The target is a PepSY domain-containing protein from Gammaproteobacteria, and the sequence used may represent just one domain of it. The binder was a nanobody, numbered here sequentially along its chain.

Target sequence: MLLAALLLTSDAAALGNRQPEVTKEQATQLAQQRYPGKVLKVQTETRHYRVRLIQADGRVITVLVDNRTGRVERDEK

Starting nanobody: QVQLQESGGGLVQAGGSLRLSCAGSGRSLSDLDVAWFRQAPGKEREFVSSINWGDDSKVYRDSVKGRFTIARDNAANAVYLQMNSLKPEDTAVYYCAAHDERTNYAYWGQGTQVTVSS

Predicted structure:
């Protein structure tokens, strides 16, 4: 238990090197819960997932989902 | 900046096929995301299919996967929706929409009626 815990804490940085705690599928769900729309594309980036959604008014929005916390923000660009 | 005109709608028997066209004028569609939506009477408008600018990746609503195919023809400045194995539940007015990522503006056509008889 202690050896496994130490390996997880120290090796999480070595093994994952910013390994996400949020999966691509979870990020998609989180984005759609906050912003209704059809997912067009999901791109994995260093610190977040970039989710493109098309809304009923025909606009495409970009939503960022933090890959560690799942925090959802709209990219206003 | 772009005008969209749909064509290719009509009346078809269940199991039949139609090809819808979304023709752009005033501007190239090649750098726009283009999508098809449809709306049946008394229902909300729903997404059907899209083709992303850049990589031309395609998305379909689940109920049309395997039956509908979206394609871009840059030489004709058009996007097509090939609709095969049509069902009465596909009856709707079909609209194309184009989204300009740089301006966040969406352009809409006037729609084309598709009626599938059982």
């Amino acid at each position: 238990m202690l050896l496994a815990a130490l390996l997880l804490t120290s090796d999480a940085a070595a093994l994952g090197n910013r390994q996400p705690e949020v999966t691509k599928e979870q990020a998609t769900q989180l984005a759609q819960q906050r912003y209704p729309g059809k997912v067009l594309k999901v791109q994995t980036e260093t610190r977040h997932y970039r989710v493109r959604l098309i809304q009923a008014d025909g606009r495409v929005i970009t939503v960022l989902v933090d890959n560690r916390t799942g925090r959802v923000e709209r990219d206003e660009k | 900046q772009v005008q969209l005109q749909e064509s290719g709608g009509g009346l078809v028997q269940a199991g039949g096929s139609l090809r819808l066209s979304c023709a752009g004028s005033g501007r190239s569609l090649s750098d726009l995301d283009v999508a098809w939506f449809r709306q049946a009477p008394g229902k909300e408008r729903e997404f059907v299919s899209s083709i992303n600018w850049g990589d031309d990746s395609k998305v379909y609503r689940d109920s049309v996967k395997g039956r509908f195919t979206i394609a871009r023809d840059n030489a004709a400045n058009a996007v097509y929706l090939q609709m095969n194995s049509l069902k009465p539940e596909d009856t709707a007015v079909y609209y194309c929409a184009a989204h300009d990522e740089r301006t966040n503006y969406a352009y809409w056509g006037q729609g084309t009626q598709v009626t599938v008889s059982s």

The site spanned the target's strand residues K38 to K41, R52, I54, Q55 and G58 to V60, plus loop residues A56 and D57. It mixed nonpolar L40, I54 and V60 with several positive side chains.

At the start, the nanobody's framework residues F37, F47 and W108 and its CDR2 residue V59 lay against this surface, while CDR3 met the target's G58 to V60. Binder D33 and E101 formed salt bridges with target R52, and binder D55 with target K41.

All structures and outcomes here were computed, not measured, so the binding verdicts rest on predicted interfaces. Each candidate was compared with the parent, the best design up to that point. Edits always refer to binder residues.

## Candidate 1: three loops

D33->G + N52->R + N104->D was predicted to destabilize the complex greatly, leaving no reliable binding pose. In CDR1, glycine removed the salt bridge to target R52. In CDR2, arginine put a positive charge where asparagine had grazed the target's L40, K41 and R52. CDR3's N104 had only brushed the target's R59, V60 and R74. Charge repulsion in CDR2 is plausible, but no single edit can be blamed.

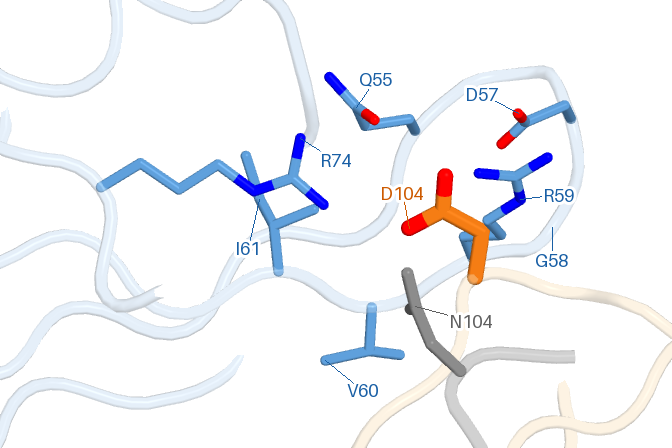
N104->D, laid onto the parent's pose near target R59, V60 and R74, with the old side chain gray, the new one orange and target residues blue. Only one of the repeated predictions is pictured each time, with dashes for its possible hydrogen bonds; the text follows the consensus of the predictions, so the two can differ.

## Candidate 2: position 105

Y105->L was also predicted to destabilize the complex severely. This CDR3 tyrosine had made no consistent contact with the target, yet with leucine the nanobody could not be placed confidently. The contacts do not explain the result.

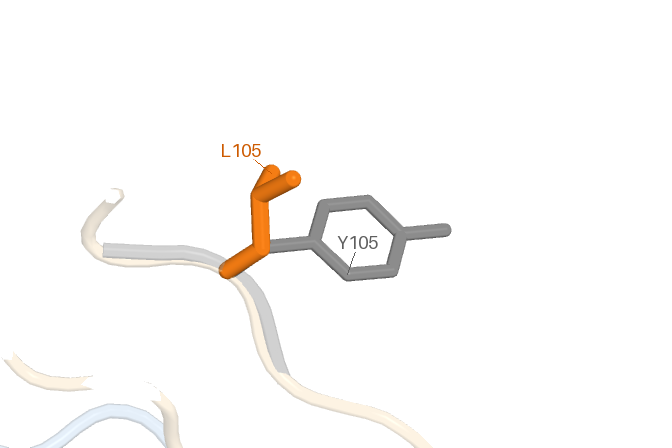
Y105->L, laid onto the parent's pose, with no target residue close enough to draw.

## Candidate 3: glycine at 106

A106->G brought a large predicted destabilization, and the pose became uncertain. The alanine, in CDR3, had rested against the target's G58 and R59. Glycine removes its methyl group and frees the backbone, and either change might have loosened a close fit.

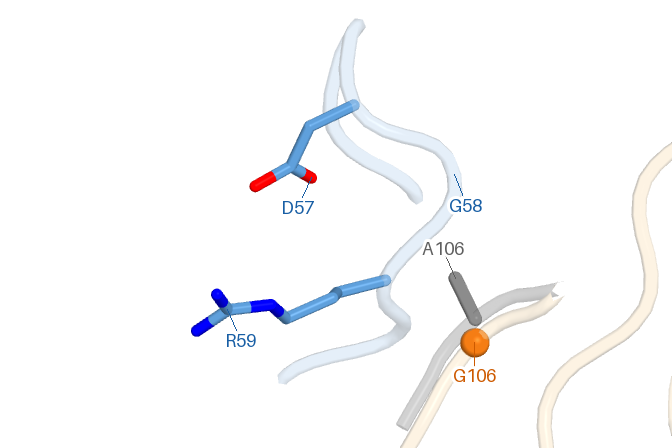
A106->G, laid onto the parent's pose beside target D57, G58 and R59.

## Candidate 4: position 35

With A35->I, the complex was predicted to be much less stable. The CDR1 alanine had just reached target I54, and the isoleucine variant had no dependable pose. Although a nonpolar partner suits I54 chemically, there may have been too little room for a branched one.

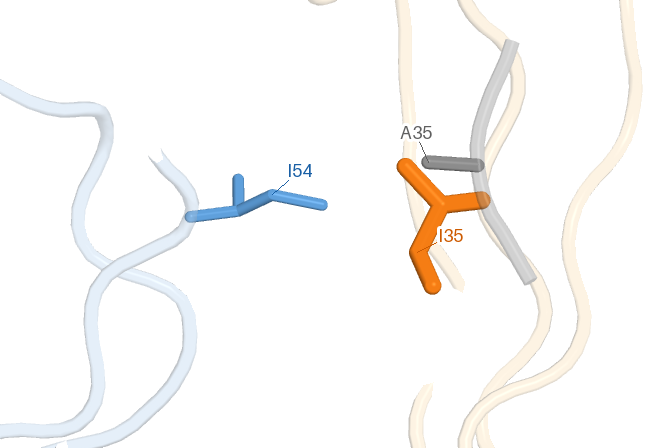
A35->I near target I54.

## Candidate 5: CDR1 and CDR2

D33->E + A35->G + W53->F left predicted stability essentially unchanged. Glutamate kept the salt bridge to target R52 and, being longer, also reached target V60. Glycine gave up the faint contact with target I54, and neither aromatic residue at CDR2 position 53 engaged the target steadily.

Elsewhere, binder D62 gained a salt bridge to target K38, and binder N104 a backbone hydrogen bond to target R59, while binder A106 lost touch with that arginine. The changes may have balanced out, and the parent stayed.

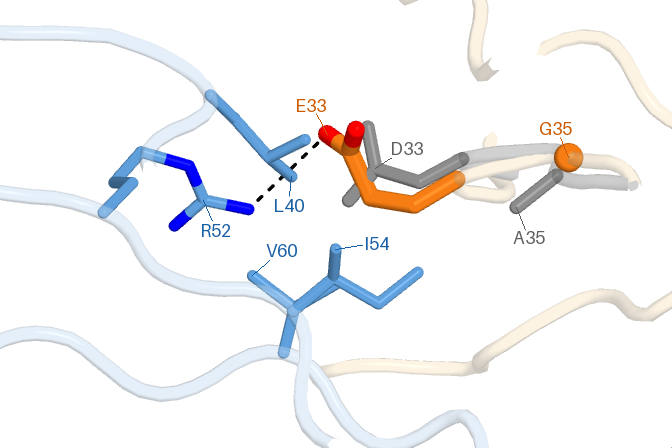
D33->E + A35->G with target L40, R52, I54 and V60.

## Candidate 6: isoleucine at 106

A106->I was predicted to destabilize the complex sharply. Alanine's contact with the target's G58 and R59 gave way to an unresolved pose. Since glycine had also fared badly, the position seemed to need a small side chain, with isoleucine probably too bulky so close to the target's backbone.

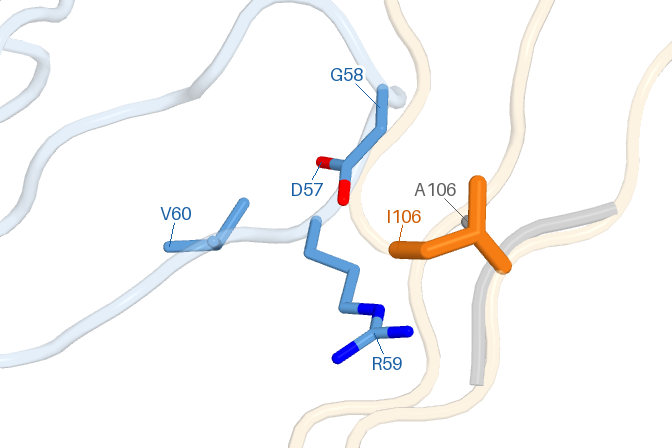
A106->I, laid onto the parent's pose beside target D57 to V60.

## Candidate 7: CDR2 and CDR3

The prediction for W53->Y + H99->M + A106->Y was a far less stable complex, with no trustworthy pose. W53 had had no regular partner, but H99, in CDR3, had lain against the target's R59 and V60 and hydrogen-bonded to the V60 backbone. Methionine is poorly suited to that bond, and tyrosine at 106 might have crowded target G58. Their effects could not be separated.

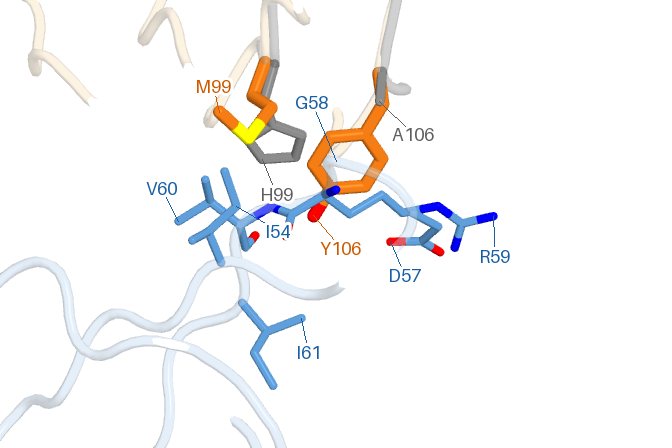
H99->M + A106->Y, laid onto the parent's pose near target I54 and D57 to I61.

## Candidate 8: phenylalanine at 99

H99->F alone was predicted to destabilize the complex greatly, again leaving the pose in doubt. Phenylalanine offers a flat ring, as histidine does, but is larger and has no nitrogen to bond with the backbone of target V60. A ring alone was apparently not enough.

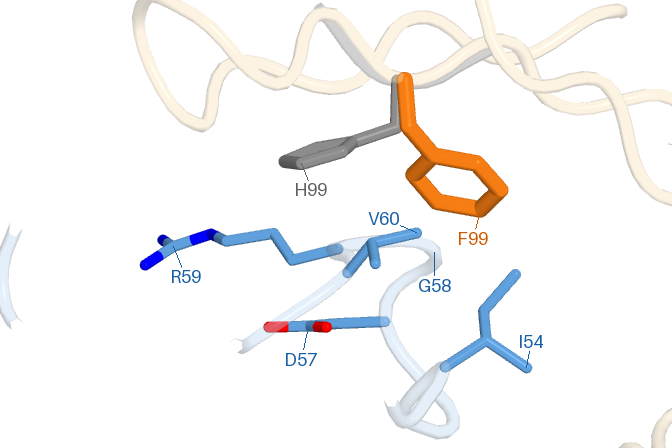
H99->F, laid onto the parent's pose near target I54, R59 and V60.

## Candidate 9: tyrosine at 33

D33->Y was predicted to stabilize the complex. The salt bridge to target R52 disappeared, and the tyrosine settled against the target's L40 and V60. Binder R45 gained a hydrogen bond to the backbone of target A56, and binder N104 a backbone hydrogen bond to target R59, while binder A106 slipped off target G58.

Covering nonpolar surface may have been worth more than the ion pair, particularly as binder E101 also served target R52. This candidate became the parent.

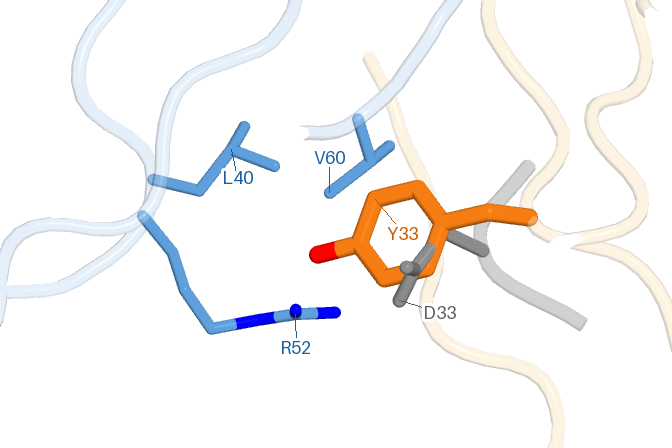
D33->Y with target L40, R52 and V60.

## Candidate 10: serine at 99

H99->S was predicted to destabilize the complex. The nanobody adopted a different pose, in which serine only skimmed the target's R52 and V60. Histidine's contact with target R59 and its bond to the V60 backbone were gone. Taken with the phenylalanine result, this suggested that both histidine's size and its polarity mattered.

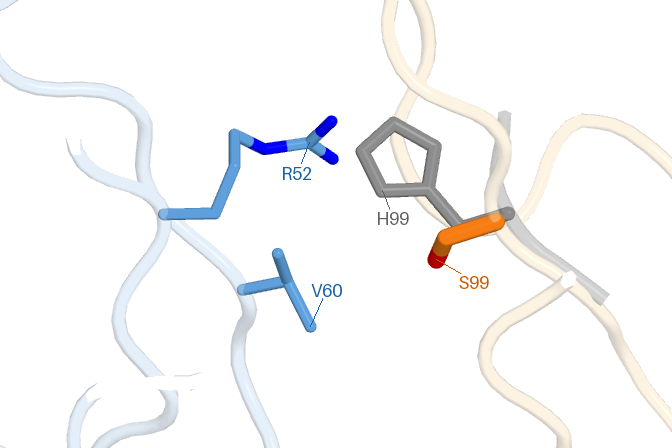
H99->S near target R52 and V60, with the old binder laid onto the new pose.

## Candidate 11: positions 33, 58 and 103

Y33->L + K58->T + T103->S made no clear difference to predicted stability. The pose changed, and leucine touched the target's L40 and I54 where tyrosine had touched L40 and V60. In CDR2, T58 made a backbone hydrogen bond to target K38, whereas the lysine had had no lasting contact. CDR3 position 103 stayed unengaged. Another nonpolar residue at 33 thus seemed workable in this combination, but the parent was kept.

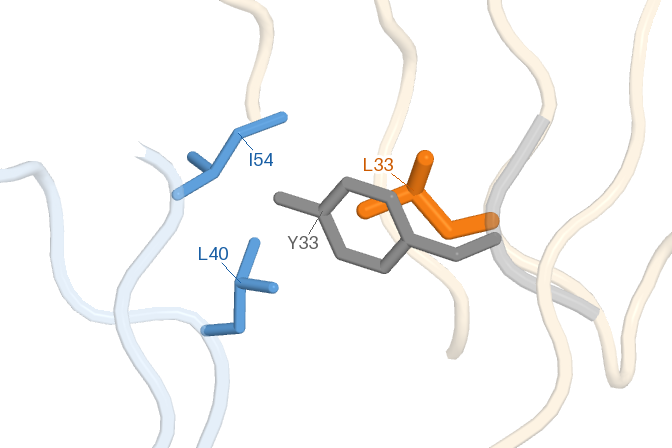
Y33->L near target L40 and I54, with the old binder laid onto the new pose.

## Candidate 12: positions 33, 52 and 105

Y33->N + N52->L + Y105->L was predicted to stabilize the complex, and it became the parent. The smaller N33 kept contact with target V60 but let go of L40. Binder position 52, previously without a steady partner, now pressed a leucine against both. Position 105 only grazed target R59, before and after. Binder F37 lost contact with target Q55, and binder W108 with target G58.

Leucine at 52 may have taken over the nonpolar patch from the tyrosine, though no variant isolated that edit. Y105->L, so costly alone in the starting design, was tolerated here, showing that an edit's effect can depend on its surroundings.

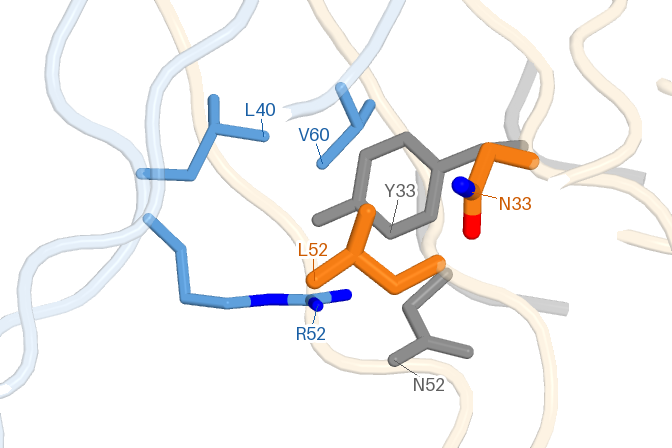
Y33->N + N52->L with target L40, R52 and V60.

## Candidate 13: position 59

V59->M was predicted neither to stabilize nor to destabilize the complex appreciably. The CDR2 valine had touched target L40. The longer methionine reached target K38 too, and binder S50 also came against L40. The added contact brought no clear benefit, and valine stayed.

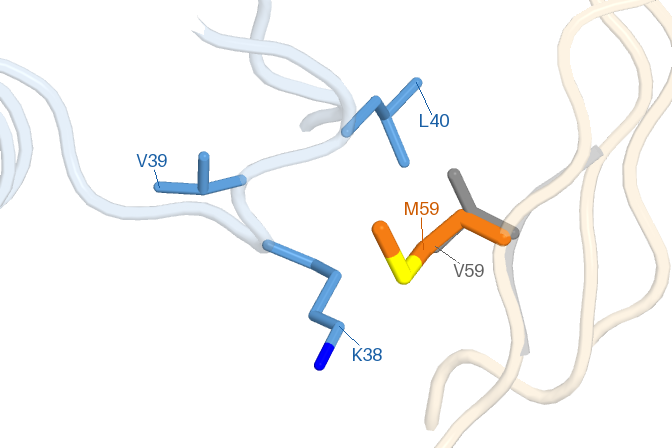
V59->M with target K38, V39 and L40.

## Candidate 14: position 52

After L52->I, predicted stability was about the same. Isoleucine held on to target L40 but no longer reached V60, which binder N33 and H99 had also been covering. Either nonpolar shape seemed acceptable, and the parent kept its leucine.

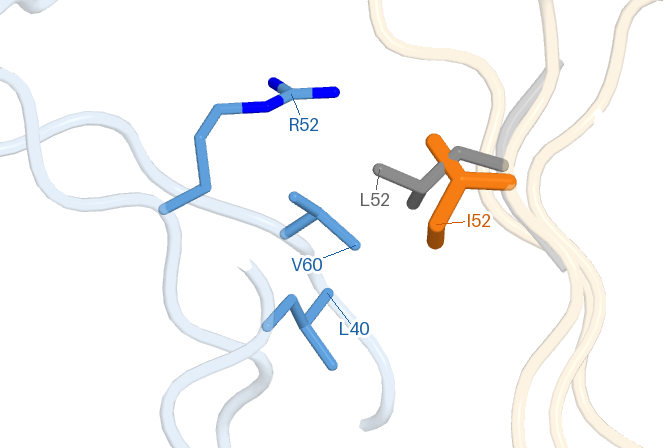
L52->I with target L40, R52 and V60.

## Candidate 15: glutamine at 106

A106->Q was predicted to destabilize the complex substantially. Glutamine kept alanine's contact with target R59 and added a hydrogen bond to the backbone of target D57. Binder V59 gained contact with target K38, and binder E101 with target V60. However, binder N104 lost its backbone hydrogen bond to target R59. The larger residue may have nudged CDR3 out of its fit, though the contacts alone hardly explain so large a drop.

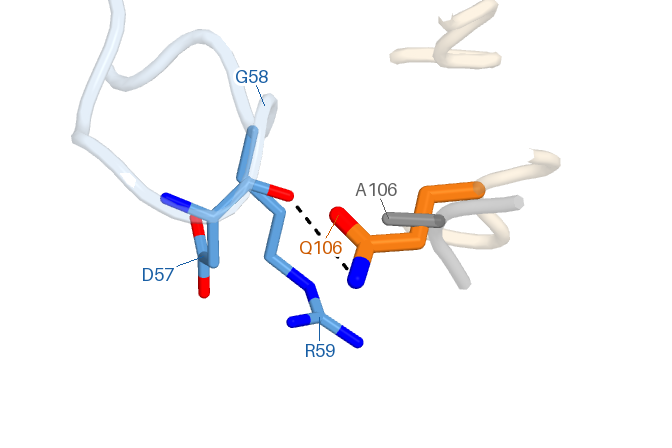
A106->Q beside target D57, G58 and R59.

## Candidate 16: positions 35, 104 and 106

A35->V + N104->I + A106->T produced a large predicted destabilization. Valine made firmer contact with target I54 than alanine had, but I104 lost the backbone hydrogen bond to target R59, and T106 touched target G58 instead of R59. Binder L52 moved from target V60 to K41. No edit can be singled out, although enlarging either 35 or 106 alone had also fared poorly.

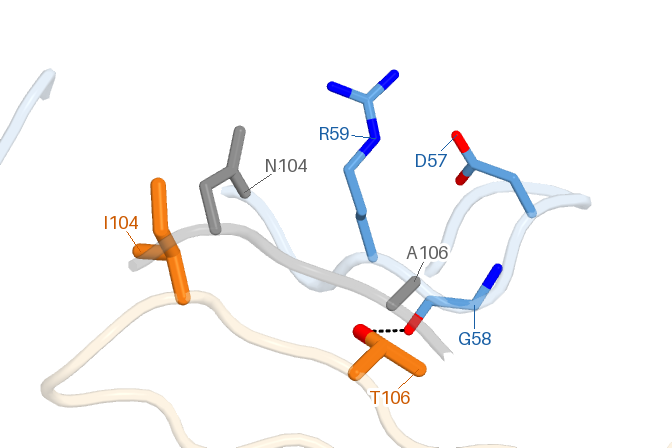
A106->T + N104->I near target D57, G58 and R59.

## The resulting design

Candidate 12 was the best overall, differing from the start by D33->N + N52->L + Y105->L. It was predicted to form a far more stable complex than the starting nanobody, though confidence in its interface was only moderate.

Final nanobody: QVQLQESGGGLVQAGGSLRLSCAGSGRSLSDLNVAWFRQAPGKEREFVSSILWGDDSKVYRDSVKGRFTIARDNAANAVYLQMNSLKPEDTAVYYCAAHDERTNLAYWGQGTQVTVSS

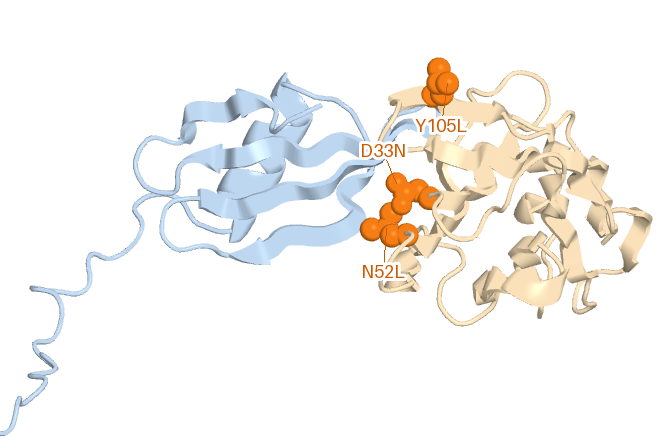
The whole final complex, with the target pale blue, the binder pale orange and side chains that differ from the start as orange spheres.

## What this target wants

The predictions favored covering the target's L40 and V60 with nonpolar surface, from tyrosine at binder position 33 or from leucine or isoleucine at 52 alongside N33. An acid at 33 was dispensable. Binder E101 and D55 supplied the salt bridges to target R52 and K41, F37 and F47 covered target I54, and W108 hydrogen-bonded to the backbone of target D57, although none of these was varied. Valine or methionine at binder position 59 suited target L40.

Along the target's G58 to V60, the predictions favored a precise CDR3 fit: histidine at 99 to bond with the V60 backbone, alanine at 106, and an intact backbone hydrogen bond from N104 to target R59. They argued against replacing H99, against either shrinking or enlarging A106, and against a bulkier residue at 35, even when a substitution added new contacts.